# Redesigning a minibinder against a halocyanin-like protein from Salinibacter ruber

The starting design is a helical minibinder of 89 residues, set against a mostly loop-built surface of a halocyanin-like protein from Salinibacter ruber. All structures and binding changes here are computed, and none has been confirmed by measurement.

Target sequence: MHRSMHAMMHGEASRQTGGTTDDGGSDDVDLEAQTEQWLGRTAGFETIDDRTGESEVVVEVGGGSGLTYAPAAVRVDPGTTIRWVWTGRGGLHDVAFVSAEISTSLHGEQGAEYTYTFAEPGEYRYECTPHAPVGMRGVVIVEENGR

Starting binder: MRKFEKFKSFKELLEYYKKNNPTAYNAIVANWYYAYSEKEGKSPKEILKELEEIKKDPELFEETAEELANIFEEEFGSYEEHYEYYFIQ

Computed backbone of the complex, before any changes:
Amino acid sequence: MHRSMHAMMHGEASRQTGGTTDDGGSDDVDLEAQTEQWLGRTAGFETIDDRTGESEVVVEVGGGSGLTYAPAAVRVDPGTTIRWVWTGRGGLHDVAFVSAEISTSLHGEQGAEYTYTFAEPGEYRYECTPHAPVGMRGVVIVEENGR
Amino acid sequence: MRKFEKFKSFKELLEYYKKNNPTAYNAIVANWYYAYSEKEGKSPKEILKELEEIKKDPELFEETAEELANIFEEEFGSYEEHYEYYFIQ
């Protein structure tokens, strides 16, 4: 097999997009159920990780056995920065937002990072493109203050 | 996870994504190459450099995808076995 290199996808997607629409469910129980449905085959979901009040939240890419975002579901205030940090486990990963044009390059090495600051309230669902067959997914829920 | 109930083979999986989500198709093949090459002893940096070249050449990319699908089809009875071997640690 002949092996060659292609241009490296750049590891930064610095564009910031608006949030998703309200899904019609304002009940915390409905949100938890909908989040579990989206995450689907992501192991270990118990509840949305409430990180409101924090200015920066770290999410591991390739957490657990290597095929998760950890934590997979986080709740934050507007203005919070999420720092995705690759663990080096589970092969190549990215962070690709479903309803936005933001995605990272593919990384497999421990220590790769991507940051994004969420200015607008909304539900930001994302997935790992190379692991689409297994449904490796995450979500950032950006609250309006007082919700 | 029960992921392969939808696809009967690695080739069927690739055909589905190539038609319906080329971005995912490209990422899946890159990840297959990465995982296979890592098990063969190559470093992440070396593999990513090789992938850059493979992606520049559409015929080579397709040959790579086809070869990997053939290898995996011969080695594994299911996609779950493939994932357990390459990605679960």

The binder's Lys3, Leu13, Tyr17, Ile28 and Tyr79 gather around target Pro133, in a short helix. From binder helix 2, Ala27 rests on target Thr129 and Pro130, Asn31 hydrogen-bonds to His131 and the Leu92 backbone, and Tyr34 covers Gly91 and Leu92. The binder's C-terminal end lies along the target loops bearing Ser65, Leu67 and Gly90.

Every substitution is in the binder, and each variant is compared with the parent sequence, the best design up to that point.

## Tyr17Trp and Leu48Phe

Changing tyrosine 17 to tryptophan and leucine 48 to phenylalanine is predicted to be strongly deleterious. In the parent, Tyr17 in helix 1 lies against target Ala132 and Pro133, while Leu48 in helix 3 only grazes Leu92. The variant cannot be placed reliably, so crowding by either larger side chain is only a guess.

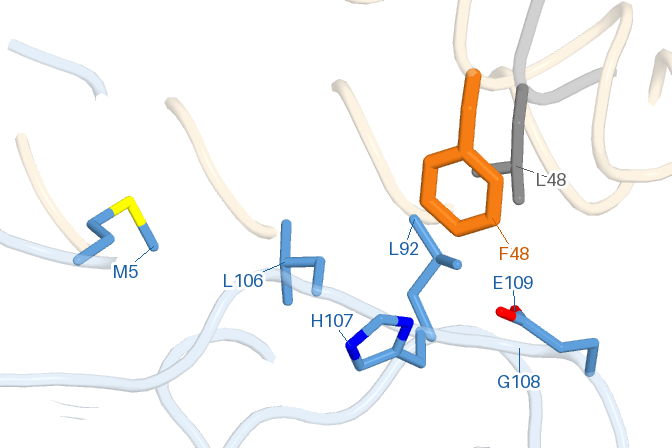
Binder Leu48Phe near target Leu92 and Leu106, with the old side chain gray, the new one orange and target residues blue. Each close-up shows one of several predicted models, with close polar atoms joined by dashes; the description keeps to bonds found in a majority of the models.

## Glu52Trp, Phe87Leu and Ile88Met

With glutamate 52 to tryptophan, phenylalanine 87 to leucine and isoleucine 88 to methionine, predicted affinity decreases sharply. Phe87 in helix 5 had covered target Leu67, Gly90 and Gly91, and Ile88 had touched Ser65. Neither replacement holds a contact, position 52 stays off the interface, and the binder shifts. Glycines leave backbone exposed, which a flat ring may cover better than a branched leucine.

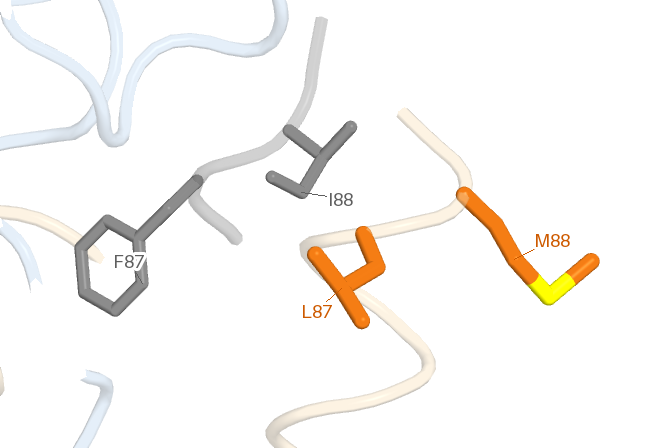
Binder Phe87Leu and Ile88Met, with the old binder overlaid on the new pose and no target residue near enough to draw.

## Ala27Phe, Lys42Arg and Glu53Asp

Alanine 27 to phenylalanine, lysine 42 to arginine and glutamate 53 to aspartate are together heavily disfavored by the calculation. No dependable pose emerges. Only Ala27 had been in steady contact, against target Thr129 and Pro130, so added bulk there is the natural suspect, though untested alone.

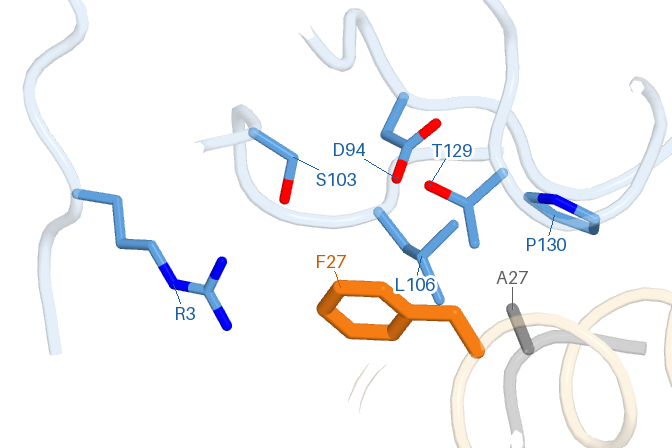
Binder Ala27Phe near target Asp94, Leu106, Thr129 and Pro130.

## Lys55Gln and Leu60Asn

The combination of lysine 55 to glutamine and leucine 60 to asparagine is predicted to be neutral. Lys55 in helix 3 loses a glancing contact with target Leu106, and position 60 in helix 4 has no steady partner either way. The pose moves and binder Phe87 gains a backbone hydrogen bond to target Gly90, without net benefit, so the parent stays.

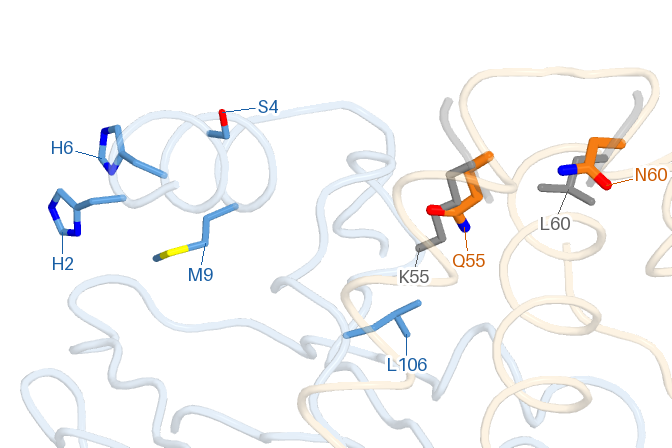
Binder Lys55Gln and Leu60Asn, with target His2, His6, Met9 and Leu106.

## Tyr17Met and Lys49Trp

The modelled interface deteriorates markedly with tyrosine 17 to methionine and lysine 49 to tryptophan. Met17 keeps target Pro133 but loses Ala132, and Trp49 finds no partner. As the binder shifts, its Phe4 reaches Pro133, while Leu13, Ile28 and Tyr79 all leave it. A flexible methionine may support this cluster less well than tyrosine does.

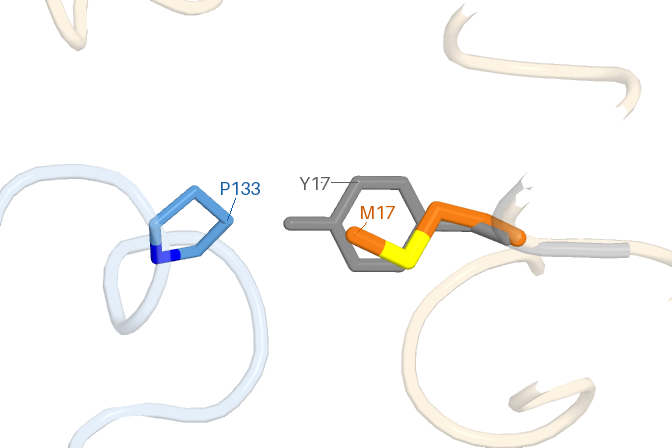
Binder Tyr17Met beside target Pro133, with the old binder overlaid on the new pose.

## Lys3Asn, Asn31Ser and Ser43Lys

Predicted affinity decreases with lysine 3 to asparagine, asparagine 31 to serine and serine 43 to lysine. In the N-terminal loop, Lys3 had packed against target Pro133 and Val134, whereas Asn3 only skims that region. Ser31 keeps Pro130 but loses the hydrogen bonds to Leu92 and His131, probably because it is too short. Position 43 makes no steady contact, and the pose shifts.

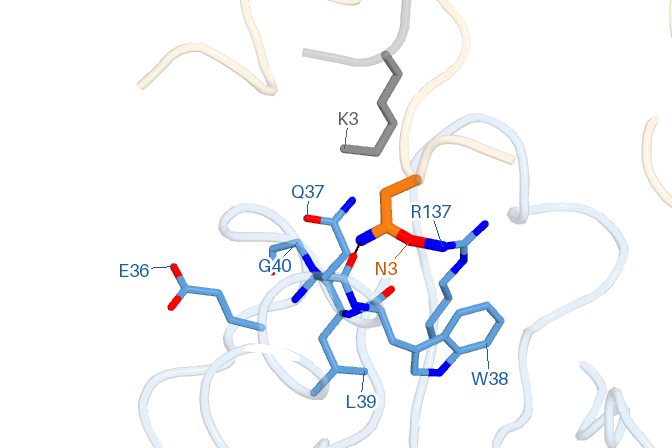
Binder Lys3Asn with target Trp38, Leu39, Gly40 and Arg137, the old binder overlaid on the new pose.

## Lys3Tyr, Phe4Leu and Lys55Glu

Lysine 3 to tyrosine, phenylalanine 4 to leucine and lysine 55 to glutamate are jointly predicted to be beneficial. In an adjusted pose, Tyr3 keeps target Pro133 and Val134, extends to Gly135 and hydrogen-bonds to Arg137. Leu4 meets Val134, where Phe4 had no steady contact, and Glu55 gives up the faint touch on Leu106. Better nonpolar coverage of the proline and valine is a plausible cause, though the credit cannot be divided. All three substitutions enter the parent sequence.

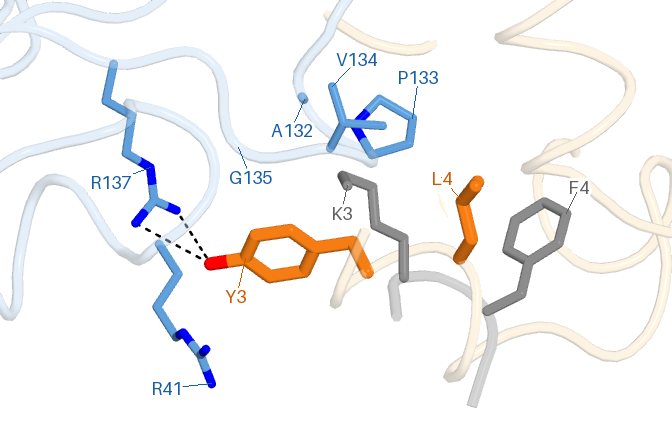
Binder Lys3Tyr and Phe4Leu beside target Pro133, Val134, Gly135 and Arg137.

## Ala24Phe, Asn31His and Phe87Tyr

The calculation strongly disfavors alanine 24 to phenylalanine with asparagine 31 to histidine and phenylalanine 87 to tyrosine. Phe24 reaches target Glu127, Thr129 and Ala132, well beyond alanine's light touch, and His31 preserves the hydrogen bonds of Asn31. But Tyr87 loses Gly91, and the binder's tail slips, with Ile88 leaving target Leu67 and Gln89 losing its backbone bond to Ser65. Binder Tyr17 also leaves Ala132. These losses may outweigh the new packing.

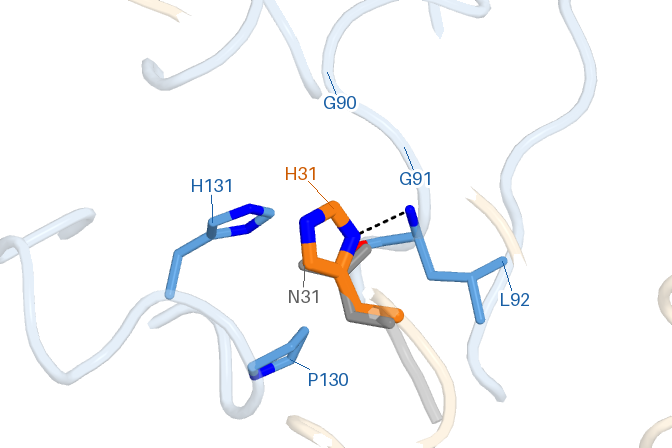
Binder Asn31His among target Gly91, Leu92, Pro130 and His131.

## Leu4Lys, Leu13Met and Asn26Ser

Predicted affinity falls steeply with leucine 4 to lysine, leucine 13 to methionine and asparagine 26 to serine. Lys4 loses target Val134, as might be expected of a charged residue at a nonpolar patch. Met13 still touches Pro133, and Ser26 picks up the target's Met1. Further away, binder Asn31 and Gln89 lose their hydrogen bonds to target His131 and Ser65, respectively.

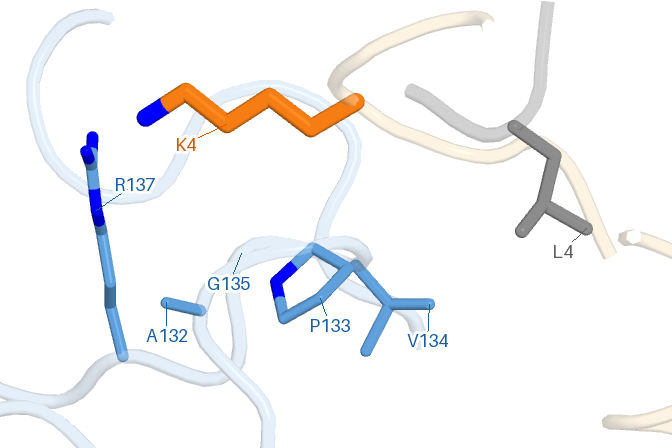
Binder Leu4Lys near target Pro133, Val134 and Gly135, with the old binder overlaid on the new pose.

## Ala30Leu and Phe87Lys

Alanine 30 to leucine with phenylalanine 87 to lysine is predicted to be highly deleterious. Leu30 in helix 2, like the alanine, merely brushes target Leu92. Lys87 abandons Leu67, Gly90 and Gly91 and just grazes Ser65. The pose shifts, and binder Ile88 and Gln89 lose their hold, suggesting that the phenyl ring helps seat the whole tail.

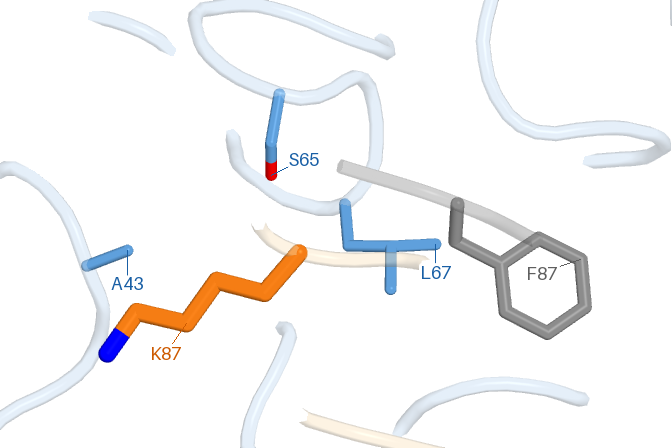
Binder Phe87Lys near target Ser65 and Leu67, with the old binder overlaid on the new pose.

## Thr23Ile and Ala27Tyr

With threonine 23 to isoleucine and alanine 27 to tyrosine, the modelled interface deteriorates greatly. Position 23 in helix 2 remains marginal at target Thr129. Tyr27 keeps Thr129 and Pro130 and adds Asp94 and Leu106, while binder Ile88 gains Ser65. These contacts do not explain the result, but they show that touching more of the target need not help.

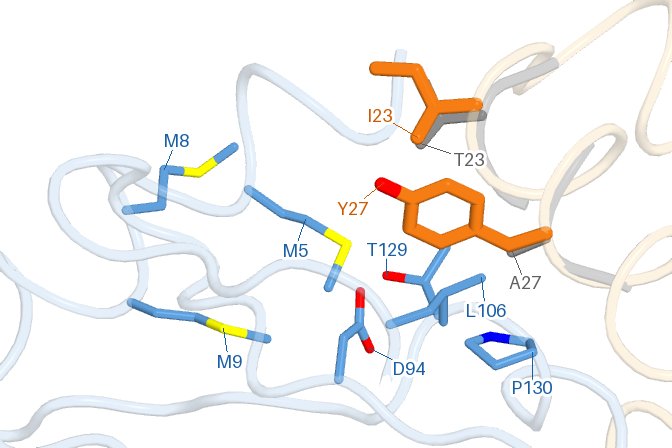
Binder Ala27Tyr and Thr23Ile near target Asp94, Leu106, Thr129 and Pro130.

## Thr23Phe and Tyr34Phe

Threonine 23 to phenylalanine plus tyrosine 34 to phenylalanine brings a large decrease in predicted affinity. Phe23 still only skims target Thr129, and Phe34 covers Gly91, Leu92 and Gly108 just as the parent's tyrosine does. Binder Leu4 loses target Val134 and Ile88 gains Ser65, modest changes that leave the size of the drop unexplained.

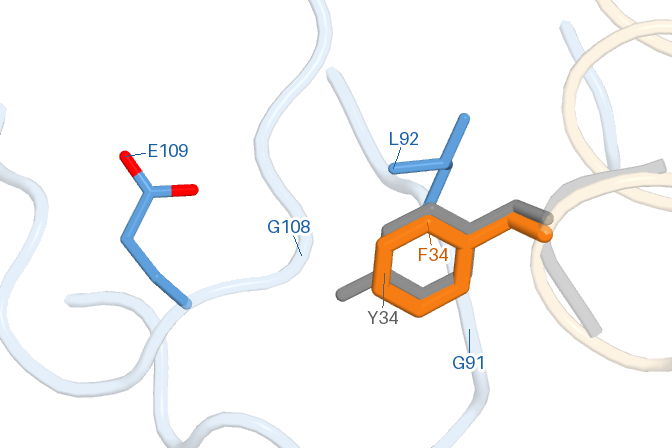
Binder Tyr34Phe beside target Gly91, Leu92, Gly108 and Glu109.

## Met1Trp and Tyr17Phe

Methionine 1 to tryptophan with tyrosine 17 to phenylalanine is disfavored by the calculation. The parent's Met1 rests on target Val134, whereas Trp1 finds no stable partner. Phe17 retains Ala132 and Pro133, and binder Tyr3 gains Ala132. The lost methionine contact is the visible cost, although the missing hydroxyl at position 17 could also matter.

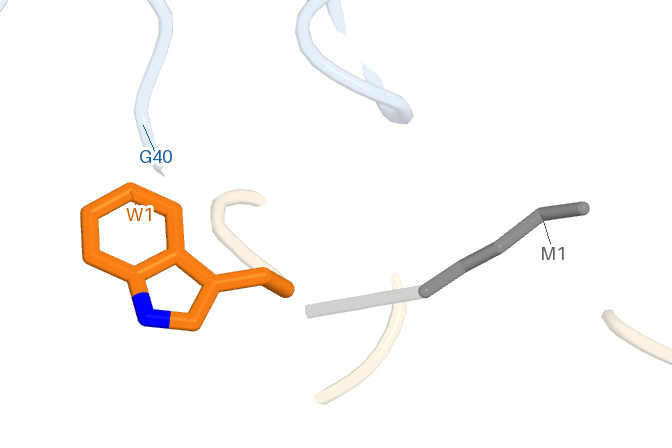
Binder Met1Trp near target Gly40, with the old binder overlaid on the new pose.

## Arg2Lys and Tyr3Phe

Arginine 2 to lysine with tyrosine 3 to phenylalanine is favored by the calculation. Lys2 stays peripheral, brushing target Pro133 and Val134 as well as Arg41. Phe3 keeps Pro133 and Val134 but gives up Gly135 and the hydrogen bond to Arg137, which therefore looks dispensable. Binder Leu4 trades Val134 for Gly135 and a backbone hydrogen bond to Pro133, Met1 gains target Leu67, and Leu13 leaves Pro133. The N-terminal loop appears to settle into a better fit, and both substitutions join the parent sequence.

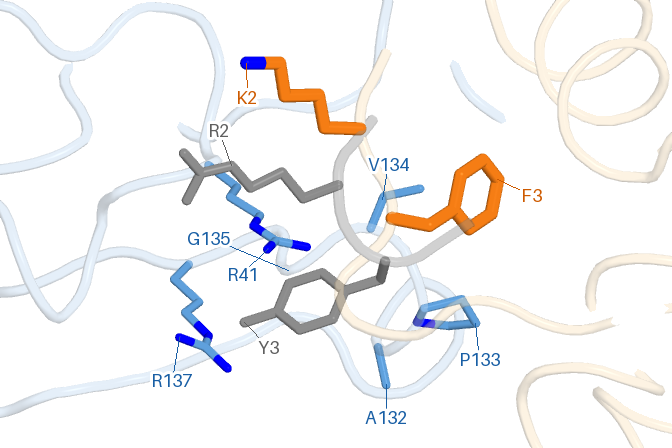
Binder Tyr3Phe and Arg2Lys near target Arg41, Pro133, Val134 and Arg137.

## Phe3Trp, Tyr17Leu and Ala27Tyr

Phenylalanine 3 to tryptophan, tyrosine 17 to leucine and alanine 27 to tyrosine are together predicted to be severely deleterious. In the parent, all three positions bear on target Pro130 or Pro133. The variant has no trustworthy pose, so the cause cannot be located, though a ring at position 27 again accompanies a poor result.

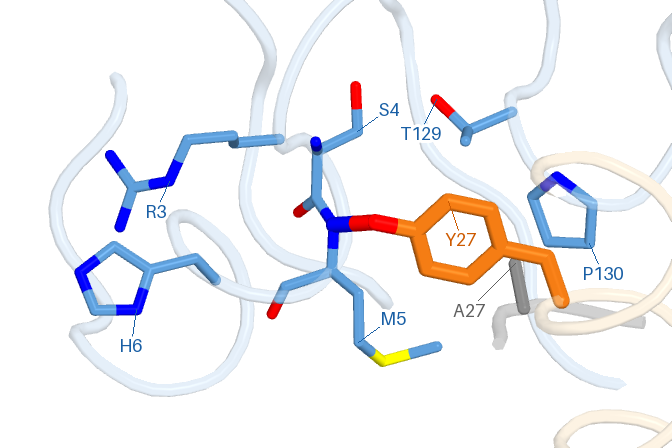
Binder Ala27Tyr near target Met5, His6, Thr129 and Pro130.

## Leu4Phe, Leu51Val and Gln89Tyr

The modelled interface deteriorates substantially with leucine 4 to phenylalanine, leucine 51 to valine and glutamine 89 to tyrosine. Phe4 loses target Pro133 and Gly135, Val51 loses a faint touch on Leu92, and Tyr89 loses Ser65 and Arg89. The pose shifts, pulling binder Met1 and Phe3 off Val134. Backbone hydrogen bonds vanish at both ends of the binder, suggesting that they depend on the side chains fitting.

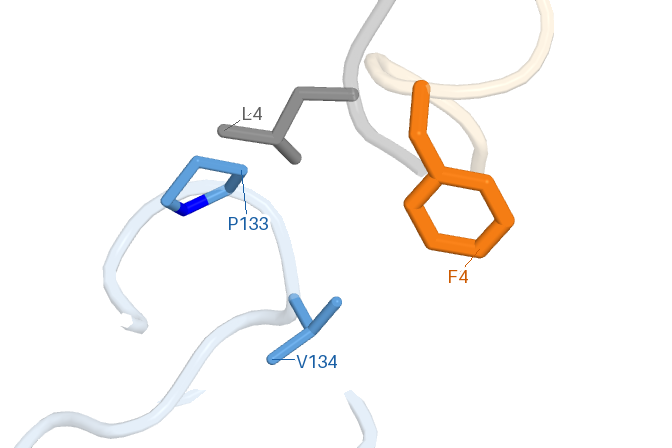
Binder Leu4Phe near target Pro133 and Val134, with the old binder overlaid on the new pose.

## What the target wants from a binder

The best design carries Lys2, Phe3, Leu4 and Glu55. Its modelled interface is confident, and it is predicted to bind far better than the start.

Final binder: MKFLEKFKSFKELLEYYKKNNPTAYNAIVANWYYAYSEKEGKSPKEILKELEEIEKDPELFEETAEELANIFEEEFGSYEEHYEYYFIQ

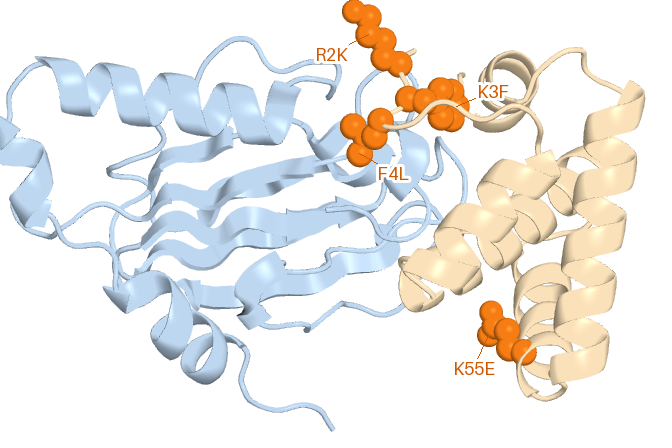
The whole final complex, with the target pale blue, the binder pale orange and side chains that differ from the start as orange spheres.

The predictions favor nonpolar cover for target Pro133 and Val134: methionine at binder position 1, a phenyl ring at 3, tyrosine at 17 and isoleucine at 28. Leucine at 4 adds a backbone hydrogen bond to Pro133. Along helix 2, they favor a small alanine at 27 against target Thr129 and Pro130, asparagine at 31 to bond with His131 and the Leu92 backbone, and tyrosine at 34 over Gly91 and Leu92. At the other end, they favor phenylalanine at 87 on target Leu67, Gly90 and Gly91, with Ile88 and Gln89 holding the tail against Ser65.

Because substitutions always came in groups, each warning is an inference. The calculations argue against aromatic bulk at binder position 27, lysine or phenylalanine at 4, and the replacements tried for Tyr17, Asn31 and Phe87. They also discourage extra contacts in the middle of the interface that come at the expense of either terminus.